Mutating a minibinder against a Flavobacteriales thioredoxin family protein

The binder covers a patch of helix and loop on its target, a thioredoxin family protein from Flavobacteriales. This surface mixes aromatic and small nonpolar side chains with polar groups and a lysine. All structures here are modelled, and each effect comes from a computed rating of the predicted interface, with nothing measured.

Target sequence: MQTDKPKNTVIFIYTDWCNYCKAMENTTFKHKKIIDKLNNEYYFTMLNAEEKQDIKFCGKTFHFKPTGTNTGIQELAETLGNIDGRVSYPILVILNSKNEIIFQHSNFLNSSEMILILEKIYH

Starting binder, 86 residues: MPNEEAKRLARELIDMAREALESGDIDVKEYADVVDELHGEVAESDEMVDLLVDVLYILNHMRPPSPENLRRIISILERVEEILNQ

Structure prediction before any mutation:
Amino acid sequence: MQTDKPKNTVIFIYTDWCNYCKAMENTTFKHKKIIDKLNNEYYFTMLNAEEKQDIKFCGKTFHFKPTGTNTGIQELAETLGNIDGRVSYPILVILNSKNEIIFQHSNFLNSSEMILILEKIYH
Amino acid sequence: MPNEEAKRLARELIDMAREALESGDIDVKEYADVVDELHGEVAESDEMVDLLVDVLYILNHMRPPSPENLRRIISILERVEEILNQ
Repeated sequence: MQTDKPKNTVIFIYTDWCNYCKAMENTTFKHKKIIDKLNNEYYFTMLNAEEKQDIKFCGKTFHFKPTGTNTGIQELAETLGNIDGRVSYPILVILNSKNEIIFQHSNFLNSSEMILILEKIYH
Repeated sequence: MPNEEAKRLARELIDMAREALESGDIDVKEYADVVDELHGEVAESDEMVDLLVDVLYILNHMRPPSPENLRRIISILERVEEILNQ
């Protein structure tokens, strides 16, 4: 839950089948400087785009939307992760303290790229 | 010796790709799982991480990999081995 504190929120949107997502989890998100920045300077969470449980966010409830027999997307992931009409994983979303999207990026980010993003957004 | 697990995984991936060239068959999910393990072992090297992302690009967008794509994967992994042996 976002408060009036000045910290921005970083959301990593992924799926269990996404190889780029696994790559970022095993590399970028294991980098100590990135872990330290996310823990100390941001609110950080990971969002499985195919999460079937309802998610409460900003006083709203977001549901899983089936799109085929065994496929679907969590409404929150669709809302936050839509970039130019597409949802292509992984997605990094940064929200300000008013929960407005201030940054979106799809596809892989290495550690150097992530550090630059986190430094720029923080200050 | 540092990076022994990374060297083992890189060699395993090269062998699997060479076997796929001979058989014409590759389990892409299994291959990608081993790439994920290697990614974790080289996580502090952006150069090797980016090389392995190139391997994942081939696996994600060129399914099944052609023989030419498999040879390209081998070349990328040989570059990773070269870096690990420096």

On the target, Asn19, Tyr20, Lys22, Ala23, Asn26, Thr27, Ser111 and Ser112 lie in helices, while Phe108 and Asn110 lie in loops. The binder faces them mainly with its second and third helices. Each mutant is made from and compared with the current lead, the best design so far, beginning with the starting binder. Mutations are always in the binder.

Mutating alanine 32 to glycine, in helix 2, is computed to be unfavorable. Ala32 only grazes target Asn19, yet the mutant cannot be placed confidently on the target. Glycine may loosen the helix, since there is little direct contact to lose.

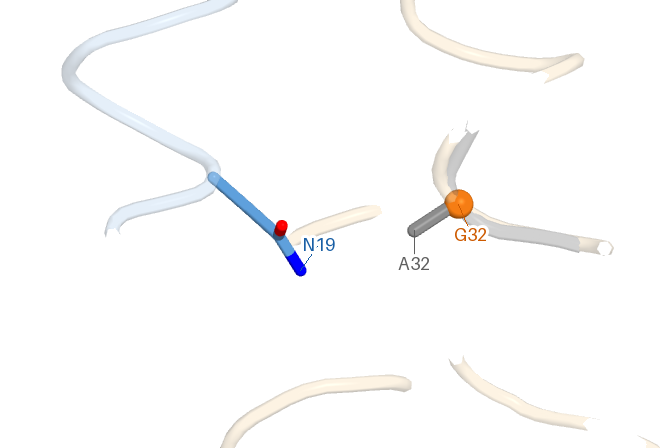
Alanine 32 to glycine near Asn19, overlaid on the lead's pose, with the old side chain gray, the new one orange and target residues blue. The close-ups each come from a single predicted structure, whose polar contacts are dashed; the description keeps to bonds found in a majority of the models.

The next mutant combines alanine 32 to leucine, aspartate 46 to alanine and aspartate 50 to threonine, and is predicted to diminish binding. In the lead, helix 3 uses Asp46 to pack against target Asn110 and hydrogen bond to Ser112, and Asp50 to hydrogen bond to Asn110. Removing both carboxylates plausibly hurts, but no reliable pose emerges and the three effects cannot be separated.

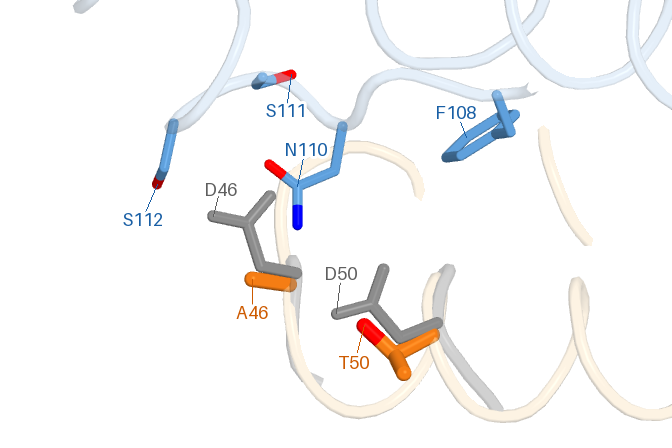
Aspartate 46 to alanine and aspartate 50 to threonine, overlaid on the lead's pose near target Phe108, Asn110, Ser111 and Ser112.

Changing leucine 56 to methionine, in helix 3, gives what is expected to be a weaker binder. Leu56 rests against target Asn19 and Tyr20, whereas the mutant's placement is uncertain. Methionine is also hydrophobic, so leucine's branched shape may matter here.

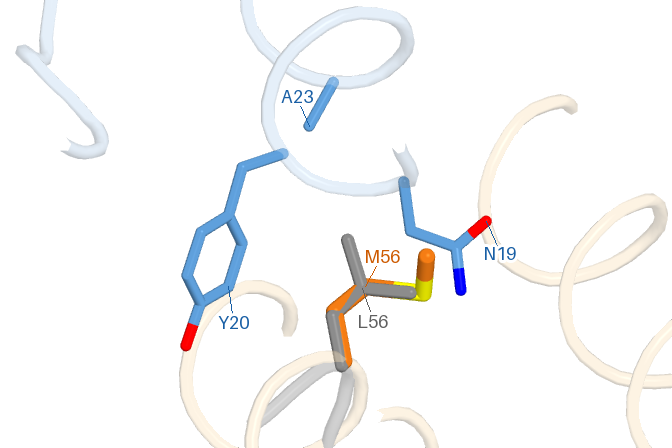
Leucine 56 to methionine, overlaid on the lead's pose beside target Asn19, Tyr20 and Ala23.

A mutant carrying aspartate 36 to tryptophan, valine 49 to threonine and valine 53 to phenylalanine is inferior by the score. Asp36 lies against target Lys22, Val49 against Thr27 and Phe108, and Val53 against Phe108. Two large rings and a new hydroxyl could disturb this packing, though there is no dependable model to show how.

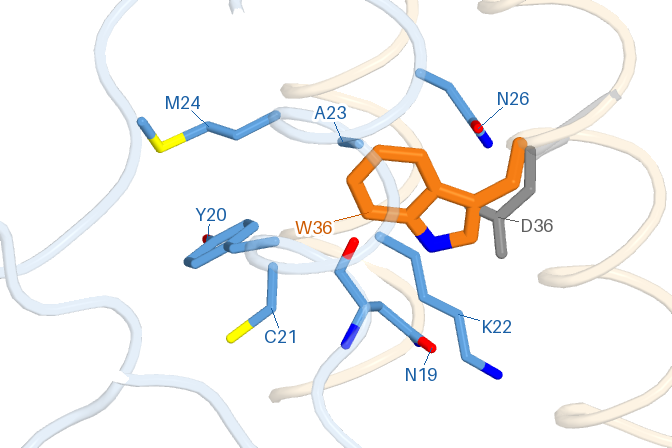
Aspartate 36 to tryptophan, overlaid on the lead's pose near target Asn19, Lys22, Ala23 and Asn26.

Together, glycine 40 to glutamine, aspartate 50 to tryptophan and leucine 56 to threonine are computed to be unfavorable, and the binding mode is unresolved. Gly40, in helix 2, just brushes target Asn26. The other two mutations replace the carboxylate that bonds to Asn110 and shrink the side chain against Asn19 and Tyr20, and any of the three could be responsible.

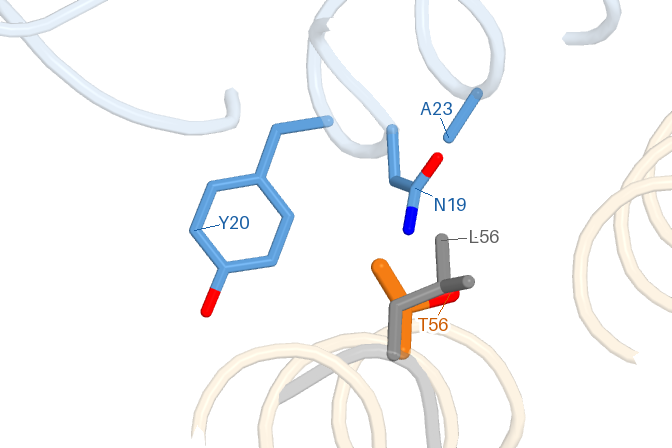
Leucine 56 to threonine, overlaid on the lead's pose with target Asn19, Tyr20 and Ala23.

Histidine 61 to leucine, in helix 3, is predicted to diminish binding. His61 has only marginal contact with target Tyr20, and the mutant yields no trustworthy pose. The contacts do not explain this result.

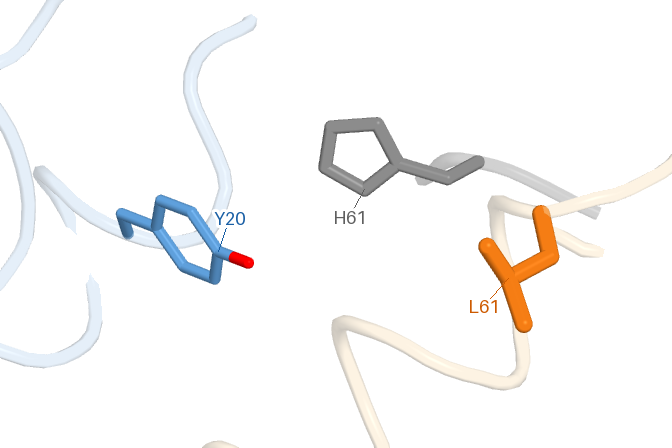
Histidine 61 to leucine, overlaid on the lead's pose near target Tyr20.

With alanine 32 to glutamine, aspartate 36 to serine and tyrosine 57 to glutamine, the design is expected to be a weaker binder. Ala32 and helix 3's Tyr57 only skim target Asn19 and Tyr20, respectively, so Asp36 against Lys22 is the firmest contact altered. Serine offers less surface there, but the mutant's position is too uncertain to identify a cause.

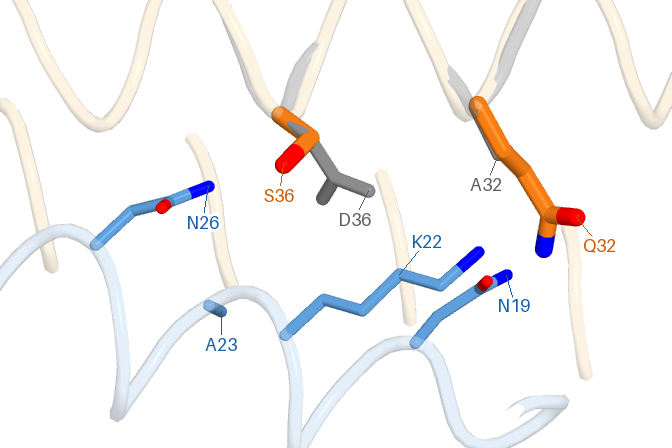
Aspartate 36 to serine and alanine 32 to glutamine, overlaid on the lead's pose near target Asn19, Lys22, Ala23 and Asn26.

Combining aspartate 36 to glutamine, glycine 40 to glutamate and aspartate 50 to glutamate proves inferior by the score. The mutations remove a charge beside target Lys22, add one near Asn26 and lengthen the side chain that bonds to Asn110. Hydrogen bonds are sensitive to reach, but with no firm pose that explanation remains a guess.

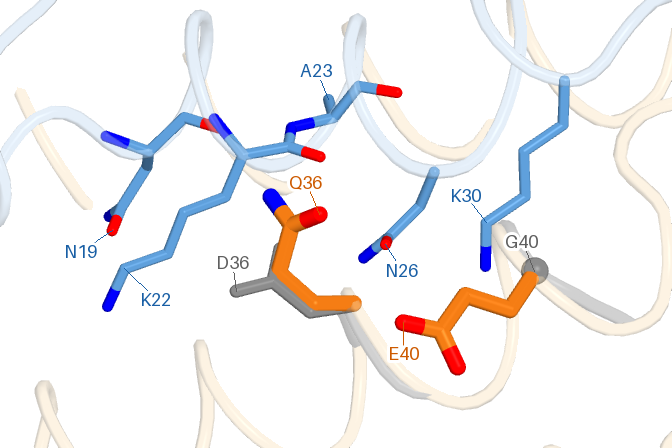
Aspartate 36 to glutamine and glycine 40 to glutamate, overlaid on the lead's pose near target Lys22, Ala23, Asn26 and Lys30.

Aspartate 33 to threonine, alanine 43 to glycine and leucine 56 to phenylalanine are jointly computed to be unfavorable. Threonine cannot form the salt bridge that Asp33, in helix 2, makes with target Lys22, and glycine lacks the methyl that the loop residue Ala43 sets against Thr27. Phenylalanine also brings more bulk toward Asn19 and Tyr20. The new contacts cannot be modelled with confidence.

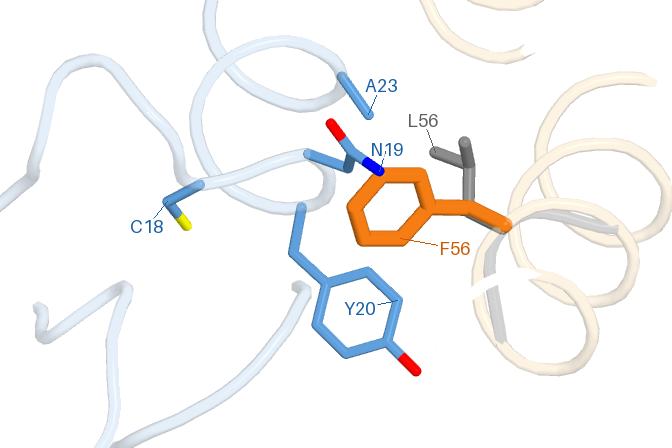
Leucine 56 to phenylalanine, overlaid on the lead's pose near target Cys18, Asn19, Tyr20 and Ala23.

The combination of aspartate 36 to asparagine, valine 53 to tyrosine and leucine 56 to serine is predicted to diminish binding. It neutralizes the residue against target Lys22, enlarges the one against Phe108 and shortens the one against Asn19 and Tyr20. Helix 3 may fit less well, although the predicted arrangement is unreliable.

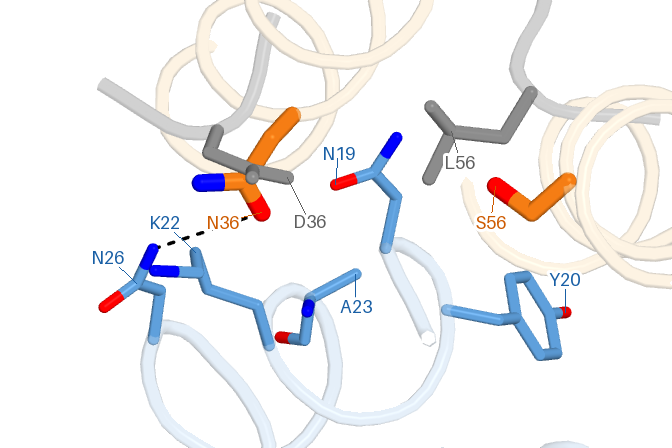
Aspartate 36 to asparagine and leucine 56 to serine, with target Asn19, Tyr20, Lys22, Ala23 and Asn26.

Histidine 39 to methionine, in helix 2, is predicted to boost binding. His39 packs against target Ala23 and Thr27, while Met39 keeps a steady contact only with Thr27. The gain may reflect a flexible, nonpolar chain suiting threonine's methyl better than a polar ring does. This mutant becomes the current lead. In its model, binder Val53 and Tyr57 both lie against target Tyr20, and Asp36 forms a salt bridge with Lys22.

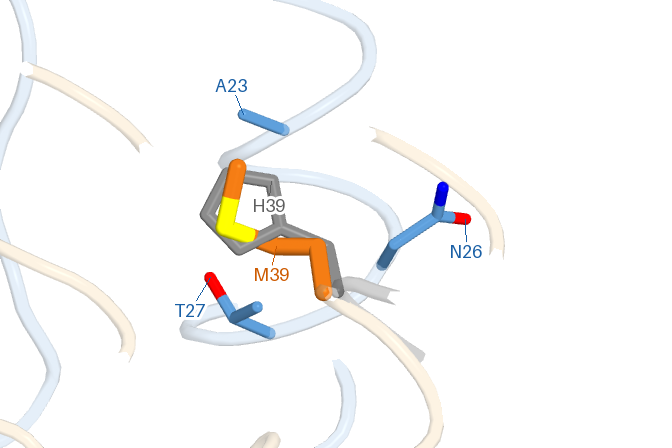
Histidine 39 to methionine beside target Ala23, Asn26 and Thr27.

Introducing alanine 43 to lysine, aspartate 50 to asparagine and valine 53 to isoleucine gives a mutant that is inferior by the score. A long charged chain replaces the methyl against target Thr27, the partner of Asn110 loses its charge, and the residue against Tyr20 and Phe108 gains a carbon. No convincing pose is found, and the contributions are entangled.

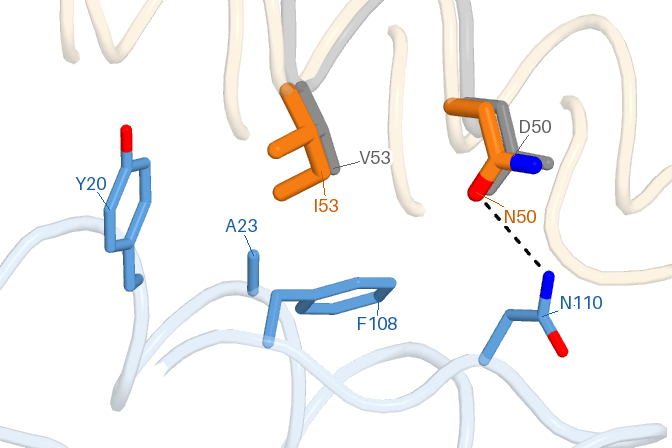
Valine 53 to isoleucine and aspartate 50 to asparagine, with target Tyr20, Ala23, Phe108 and Asn110.

Asparagine 69 to glycine is computed to be about neutral. The position is in helix 4, and neither residue makes a lasting contact with the target, which fits the lack of effect. The current lead keeps Asn69.

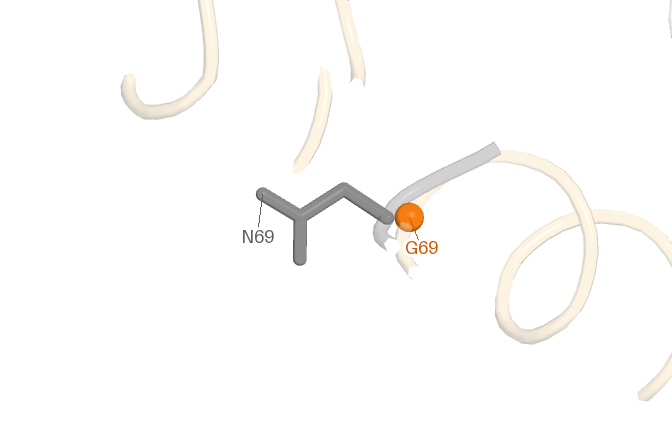
Asparagine 69 to glycine, with no target residue near enough to draw.

A mutant with methionine 39 to valine, aspartate 46 to glutamine and asparagine 60 to tyrosine is expected to be a much weaker binder. It alters the packing against target Thr27, the contacts with Asn110 and Ser112, and the hydrogen bond from helix 3's Asn60 to Asn19. Disturbing both ends and the middle of the interface may explain why it has no well-defined pose.

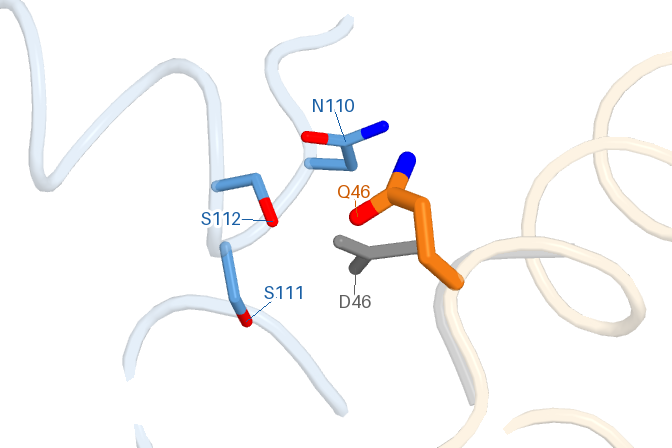
Aspartate 46 to glutamine, overlaid on the lead's pose near target Asn110, Ser111 and Ser112.

On its own, valine 53 to isoleucine leaves predicted binding essentially unchanged. Isoleucine sits against target Tyr20 and Phe108 just as valine does, so there appears to be room for one more carbon. This points to the mutations at 43 and 50 as the likelier trouble in the earlier mutant containing Ile53. Val53 stays.

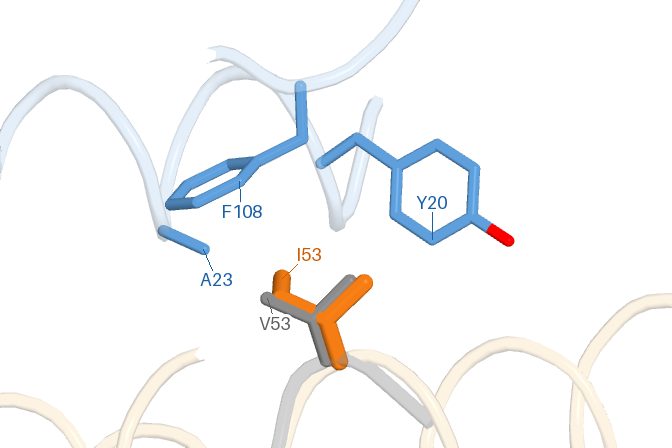
Valine 53 to isoleucine with target Tyr20, Ala23 and Phe108.

Leucine 56 to serine, as a single mutation, is computed to be strongly unfavorable. A small hydroxyl side chain probably cannot cover target Asn19 and Tyr20 as leucine does, and the mutant has no secure placement. Taken with the methionine result, this suggests that both nonpolar bulk and shape count here.

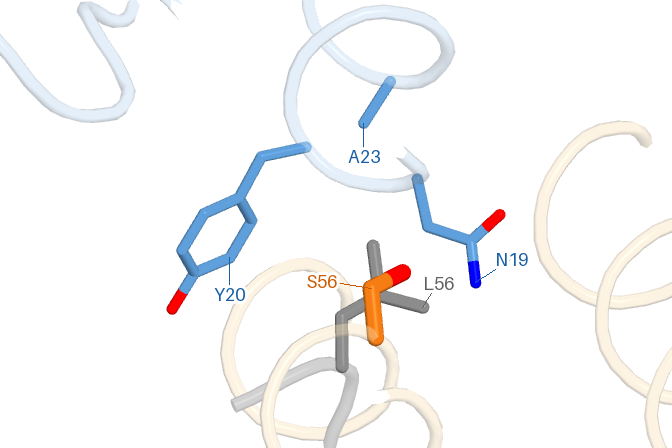
Leucine 56 to serine facing target Asn19, Tyr20 and Ala23.

Aspartate 36 to leucine, glutamate 37 to alanine and tyrosine 57 to arginine together are predicted to boost binding greatly. Leu36 gives up the salt bridge but still packs against target Lys22, now also reaches Ala23, and has a backbone hydrogen bond with Asn26. Position 37, in helix 2, has no persistent target contact before or after. Arg57 only grazes Tyr20, where Tyr57 packed, and binder Asn60 loses its bond to Asn19. Leucine covering Ala23 and the hydrocarbon part of Lys22 is a plausible source of the gain, but no mutant isolates it. All three mutations pass into the current lead.

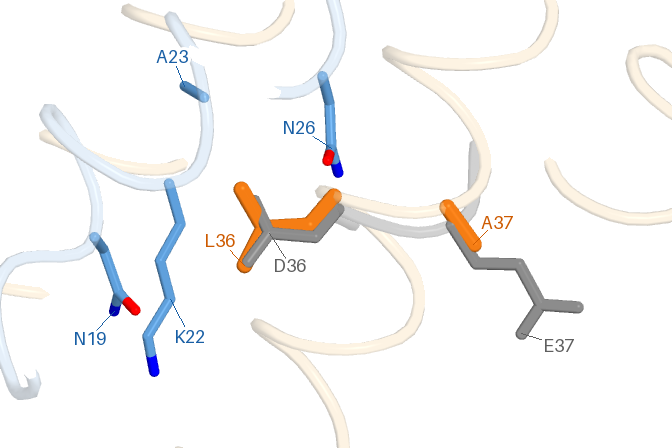
Aspartate 36 to leucine and glutamate 37 to alanine, with target Asn19, Lys22, Ala23 and Asn26.

The mutant bearing glycine 40 to alanine, aspartate 46 to glutamate and valine 53 to leucine is far inferior by the score. Ala40 now packs against target Asn26, but contacts thin out elsewhere. In the current lead, Asp46 lies against Asn110 and hydrogen bonds to Ser112 and to the backbone of Ser111 and Ser112, whereas Glu46 keeps only the side-chain bond to Ser112. Leu53 retains Phe108 but loses Tyr20, and binder Asp50 no longer bonds to Asn110. The longer glutamate may misalign this polar cluster, though the other mutations could contribute.

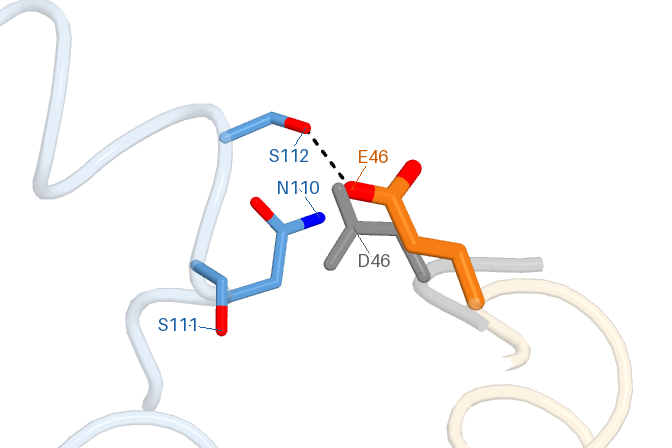
Aspartate 46 to glutamate with target Asn110, Ser111 and Ser112.

Making alanine 32 to arginine, leucine 36 to glutamine and aspartate 50 to serine is predicted to diminish binding sharply. Arg32, like alanine, scarcely meets target Asn19. Gln36 still lies against Lys22 and Ala23, and hydrogen bonds to Asn26 and the backbone of Asn19 and Ala23. Ser50, however, loses hold of Asn110, and binder Asp46 loses its bond to the Ser111 backbone. The new hydrogen bonds may not repay the burial of a polar group, or the weakened cluster around Asn110 may dominate.

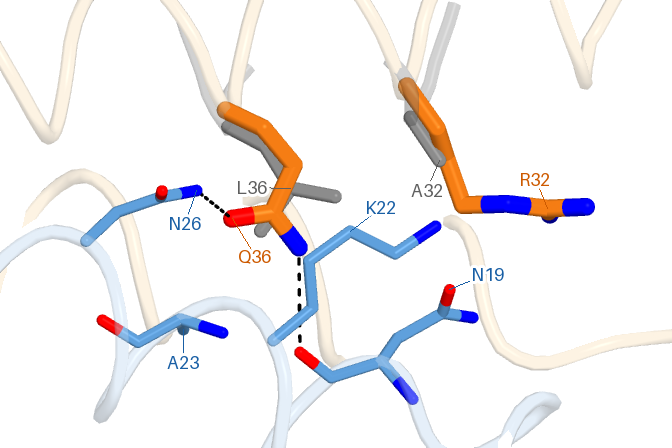
Leucine 36 to glutamine and alanine 32 to arginine, with target Asn19, Lys22, Ala23 and Asn26.

The best design overall carries histidine 39 to methionine, aspartate 36 to leucine, glutamate 37 to alanine and tyrosine 57 to arginine. It is expected to be a much stronger binder than the starting design, and its interface is modelled with confidence.

Final binder: MPNEEAKRLARELIDMAREALESGDIDVKEYADVVLALMGEVAESDEMVDLLVDVLRILNHMRPPSPENLRRIISILERVEEILNQ

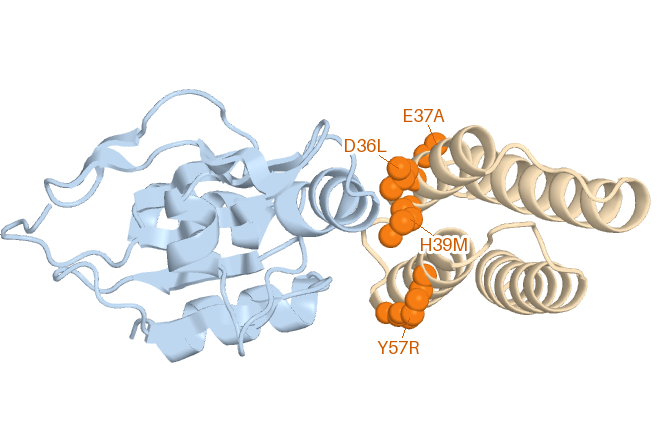
The whole final complex, with the target pale blue, the binder pale orange and side chains that differ from the start as orange spheres.

For this target, the predictions favor a nonpolar face of medium and small side chains beside a cluster of short carboxylates. On helix 2, binder Leu36 covers target Lys22 and Ala23, and Met39 reaches Ala23, Thr27 and Phe108 in the final model, with the loop's Ala43 also against Thr27. On helix 3, Val49 meets Thr27 and Phe108, valine or isoleucine at 53 spans Tyr20 and Phe108, and Leu56 lies against Asn19 and Tyr20. Binder Asp46 and Asp50 supply hydrogen bonds to the target stretch from Asn110 to Ser112. Every mutant replacing either aspartate fares worse, although each also carries other mutations.

The predictions argue most directly against serine or methionine at 56, glycine at 32 and leucine at 61, all tested alone. Combined mutants also caution against aromatic rings at 53 and against lengthening or neutralizing the two aspartates. Position 36 appears not to need its salt bridge, and extra hydrogen bonds there do not guarantee better predicted binding.